Minibinder design against the thioredoxin domain of human glutaredoxin-3

Target sequence: AAGAAEAAVAAVEEVGSAGQFEELLRLKAKSLLVVHFWAPWAPQCAQMNEVMAELAKELPQVSFVKLEAEGVPEVSEKYEISSVPTFLFFKNSQKIDRLDGAHAPELTKKVQRHAS

Starting binder: VNWAGLSRRERRELRARLLVKGRLLIANLREYIPDWRRARRAGLGPEFTIPGPEELIALIEMALEVFREVPTPRFAEAAAEFERALAEVRQ

All structures and binding effects here were computed rather than measured, and may be mistaken.

1. L19K replaced a leucine in the binder's first helix that only grazed target E77. The modelled interaction got weaker, and the starting design remained the baseline. K19 formed a salt bridge with E77 while binder R74 lost its own, and binder V20 traded contact with target A69 for E77. The lysine may simply have exchanged one ion pair for another while shifting the helix.

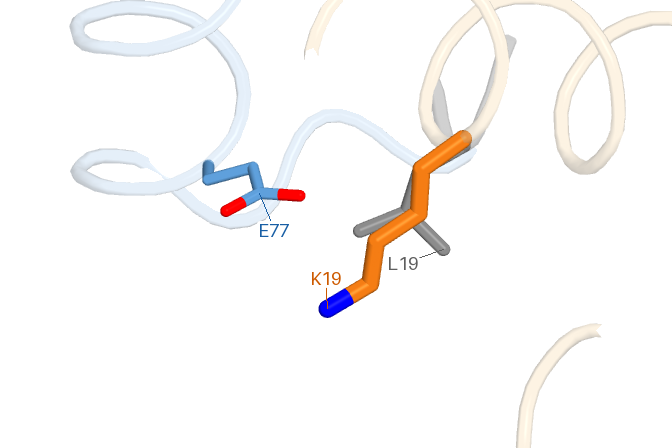
L19K beside target E77, with the old side chain in gray, the new one in orange and the target's residues in blue. Only one of the repeated predictions is pictured each time, with dashes for its possible hydrogen bonds; the text follows the consensus of the predictions, so the two can differ.

2. R23Q+L24T+R74K altered the first and third helices. Binder R23 had lightly touched target E77 and S82, L24 had rested against target W41, S82, S83 and V84, and R74 had paired with E77. Predicted affinity fell sharply, and the mutations were dropped. No reliable bound arrangement emerged. A short, polar threonine probably could not cover the surface that leucine had, though the other mutations may have contributed.

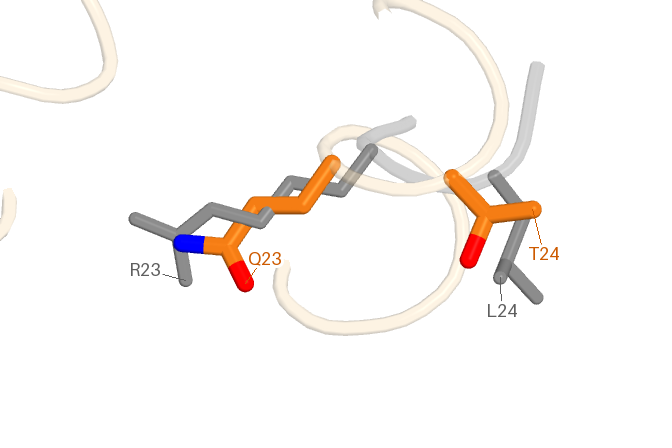
L24T and R23Q, with the old binder superimposed on the new pose.

3. R17T+L24Q+A27L lay entirely in the first helix, where R17 had contacted target P73, L24 had covered target W41 and S82 to V84, and A27 had skimmed target S82 and S83. The result was a large predicted loss, and the baseline stood. Again the binder could not be placed with confidence. Both variants with a polar residue at position 24 had now fared this way, suggesting a need for its hydrophobic side chain, although neither isolated it.

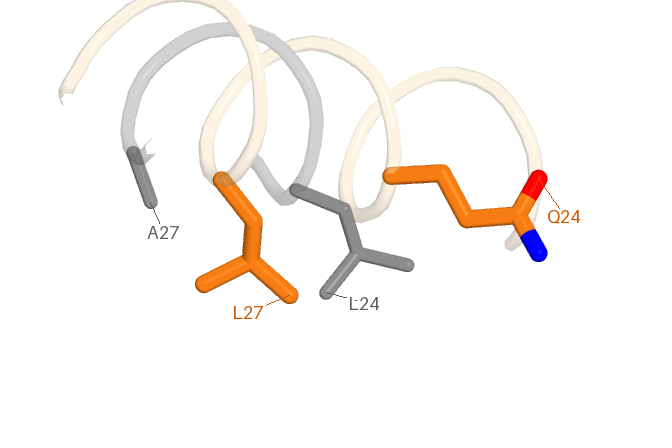
L24Q and A27L, with the old binder overlaid on the new pose.

4. L19R+V20L+K21R changed consecutive first-helix residues. L19 had grazed target E77, V20 had sat against target A69, E70, P73 and S76, and K21 had leaned on E70. This variant was predicted to bind far better and became the baseline. R19 made no lasting contact, L20 kept only P73, and R21 formed a salt bridge with E70. Elsewhere, binder L24 reached target I81, binder I50 met target P43, and binder N28 hydrogen-bonded to the backbone of target V84, while R74 lost its salt bridge. The new charge pair and a better-seated helix may explain the gain, but no single mutation can be credited.

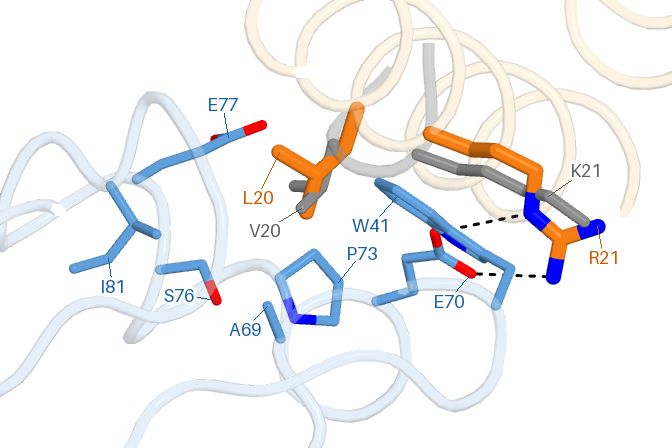
V20L and K21R among target W41, A69, E70, P73, S76, E77 and I81.

5. F48S removed an aromatic ring from a binder loop position with no stable target contact. Predicted affinity was essentially unchanged, so F48 stayed. The serine was equally uninvolved. Binder I50 gained contacts with target Q44 and Q47, including a backbone hydrogen bond to Q44, while binder L24 lost target I81. These shifts may have offset each other.

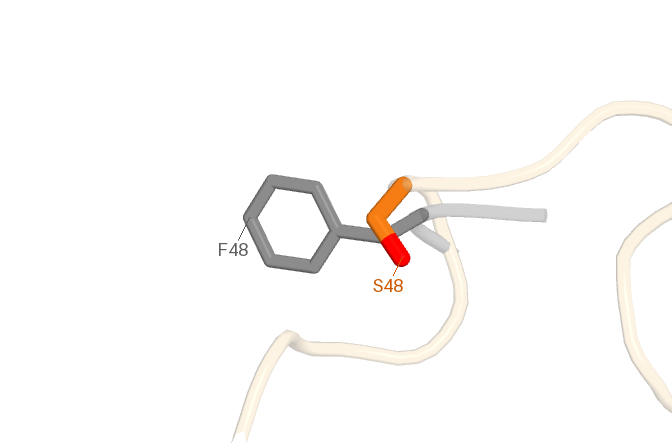
F48S in the binder loop, with no target residue near enough to draw.

6. Y32L+F48G+P51V combined a first-helix mutation with two in the loop. Y32 had brushed target A42, P43, Q44 and V84, F48 had no steady partner, and P51 had rested on target P43. The modelled interaction probably got weaker, and the variant was set aside. L32 only grazed Q44, G48 stayed unengaged, and V51 kept P43, with a mix of contacts made and broken elsewhere. Losing the tyrosine ring or loosening the loop with glycine could have been costly, but the cause was unclear.

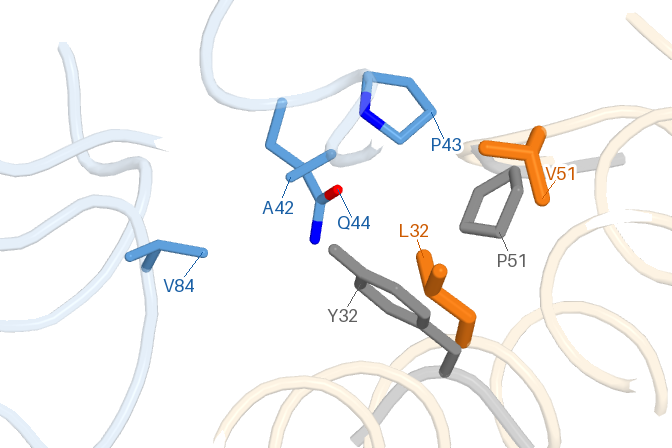
Y32L and P51V near target A42, P43, Q44 and V84.

7. L20H+R21K+I50Y replaced the binder residues that contacted target P73, E70 and P43, respectively. The combination was computed to be strongly unfavorable and was not kept. H20 left P73 for E70 and hydrogen-bonded to the backbone of target A69, K21 touched E70 without a salt bridge, and Y50 hydrogen-bonded to the backbone of P43. Meanwhile, binder L24 lost target I81 and V84, and binder A27 lost target S83. The new hydrogen bonds apparently did not compensate for poorer packing along the first helix.

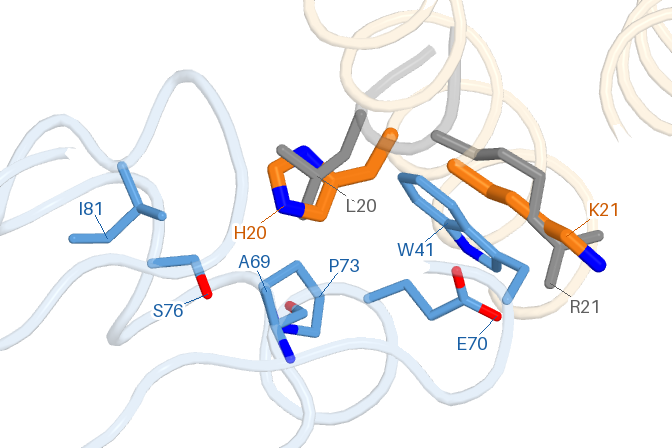
L20H and R21K with target W41, A69, E70, P73, S76 and I81.

8. L20V+R21K+E55Q restored two starting residues and neutralized a charge in the second helix. L20 had contacted target P73, R21 had paired with target E70, and E55 had lain against target P43. Predicted affinity rose, giving a new baseline that differed from the start by L19R+E55Q. V20 touched target E70, P73 and E77, K21 held the salt bridge, and Q55 stayed on P43. A neutral amide may suit that nonpolar proline better than a carboxylate, and valine may fit its site more snugly, but these effects were not separated.

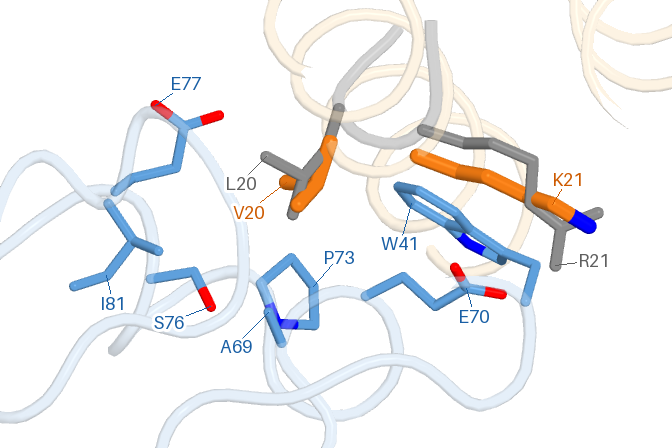
L20V and R21K alongside target W41, A69, E70, P73, S76, E77 and I81.

9. R17H+L25Y+L59V changed an arginine lying across target E70 and P73, plus two leucines that met target W41 from the first and second helices. The variant was predicted to bind far worse and was discarded. It yielded no trustworthy pose from which to read contacts. Enlarging one neighbor of W41 while shrinking another plausibly spoiled the fit around its ring, though the histidine could also have been responsible.

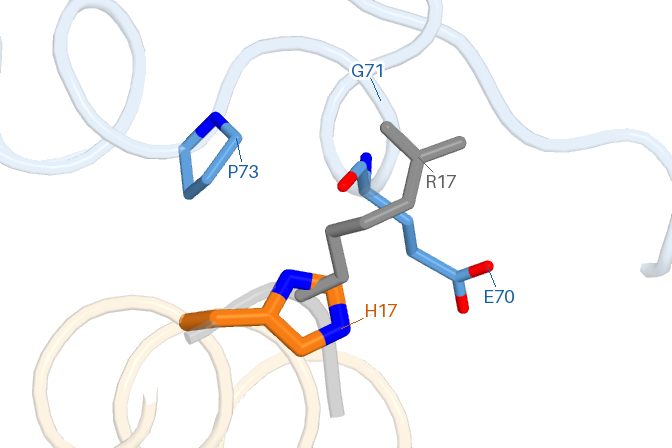
R17H with target E70, G71 and P73.

10. E47S removed a negative charge from the binder loop, at a position with no persistent target contact. It was computed to be neutral, and the baseline held. S47 likewise found no partner, and binder R17 slipped off target E70. The charge at this loop position seemed to matter little.

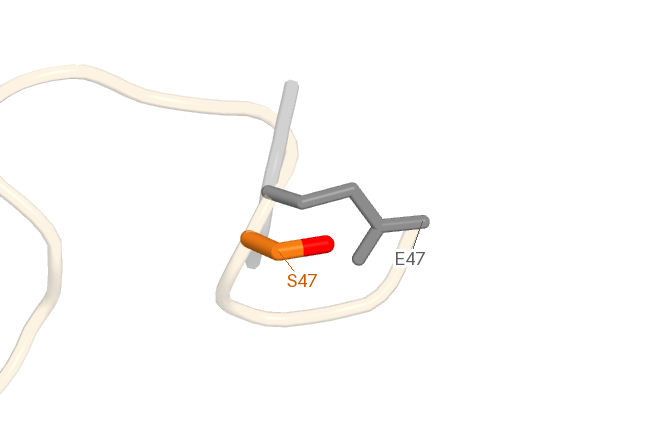
E47S in the binder loop, with no target residue within drawing range.

11. D35E+P51V+Q55E involved a first-helix aspartate with no steady contact and two binder residues resting on target P43. The modelled interaction stayed about as strong, and none of the mutations was adopted. E35 remained unengaged, V51 kept P43, and E55 only brushed target W41 and P43. Binder V20 gained target S76, and binder I50 moved from P43 to target Q44. Glutamate at position 55 was thus tolerated in this setting, a reason not to credit glutamine alone for variant 8.

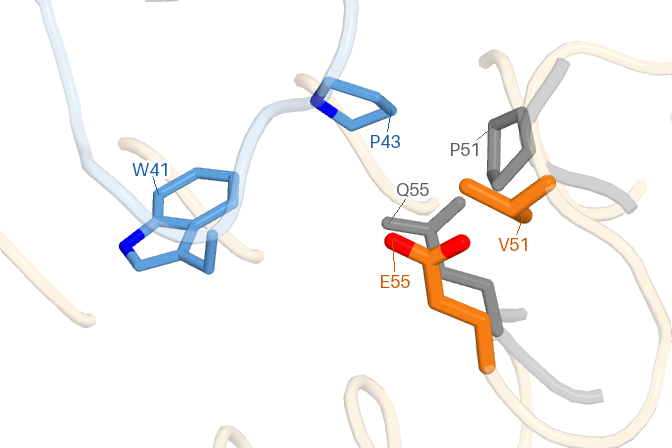
Q55E and P51V next to target W41 and P43.

12. M62W put a bulky ring in place of a second-helix methionine that lay against target W41. A slight predicted loss followed, so methionine was retained. W62 still touched W41, binder Y32 and I50 gained hydrogen bonds to target Q44, and binder R17 lost target P73. The rigid ring may have nudged the binder out of position where flexible methionine could adapt.

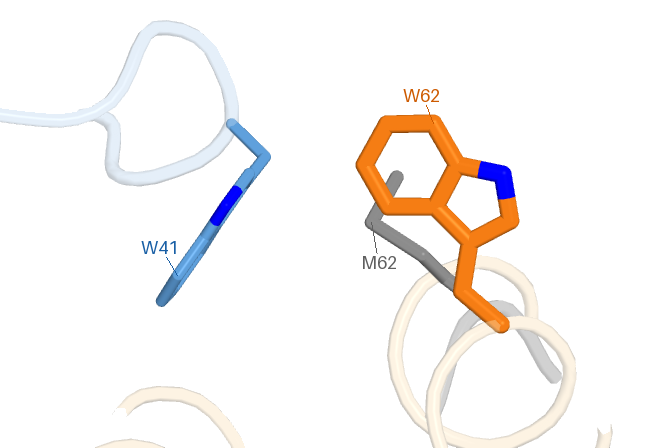
M62W beside target W41.

13. P51A trimmed the binder loop proline that rested on target P43. Predicted affinity rose slightly, and the mutation joined the baseline. A51 made only glancing contact with P43, while binder Y32 settled against it and binder I50 moved to target Q44. The smaller residue may have made room for the tyrosine. The I50 shift was a less likely explanation, having also occurred in variants 6 and 11 without benefit.

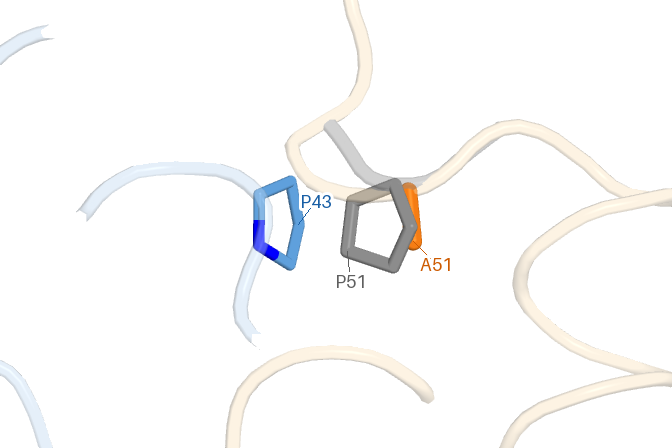
P51A beside target P43.

14. R74E+A76E+E83R rearranged charges on the binder's third helix, at positions with no stable target contact in the baseline. There was no appreciable predicted gain or loss, and the baseline was kept. None of the new side chains engaged the target. Binder R23 lost a salt bridge with target E77, suggesting that this pair was not essential.

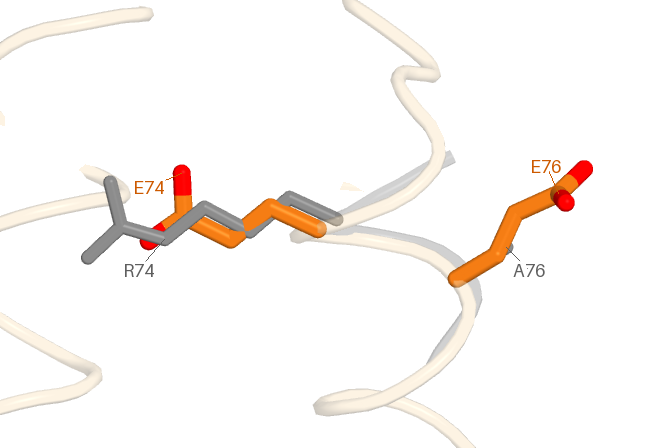
R74E and A76E on the binder's third helix, with no target residue close enough to show.

The best design was variant 13, which carried L19R+P51A+E55Q and was predicted to bind far better than the start, with a confidently modelled interface.

Final binder: VNWAGLSRRERRELRARLRVKGRLLIANLREYIPDWRRARRAGLGPEFTIAGPEQLIALIEMALEVFREVPTPRFAEAAAEFERALAEVRQ

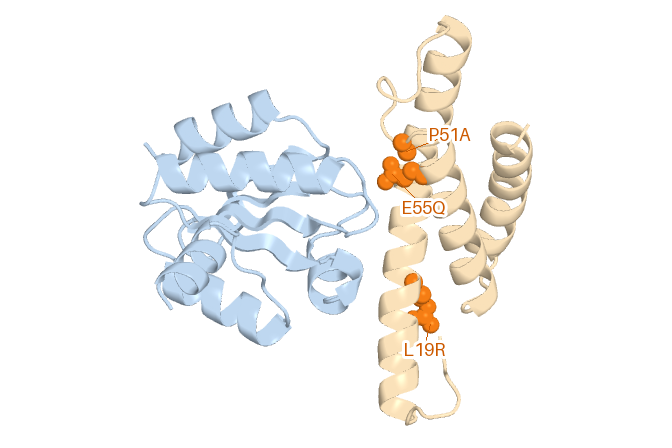
The whole final complex, with the target in pale blue, the binder in pale orange and side chains that differ from the start as orange spheres.

Overall, the predictions favored a binder helix running from target P73 to W41 and the I81 to V84 loop. Binder L24 sat at the center, joining L25, L59 and M62 in a nonpolar, nonaromatic surround for target W41, while the amide of binder N28 hydrogen-bonded to the backbone of target V84. Toward the other end, they favored valine or leucine at binder position 20 against target P73, supported by binder A16 and R17, and lysine or arginine at position 21 paired with target E70. Around target P43 and Q44, the preferred binder set was Y32, I50 and Q55, with a small alanine at position 51.

The predictions argued against polar residues at binder position 24, histidine at 20 and resizing the leucines around target W41, although all of these came in combined mutations. Lysine at 19 and, mildly, tryptophan at 62 were computed to be unfavorable on their own. Extra hydrogen bonds brought no predicted gain when first-helix packing was lost, and mutations confined to positions without target contact made little difference.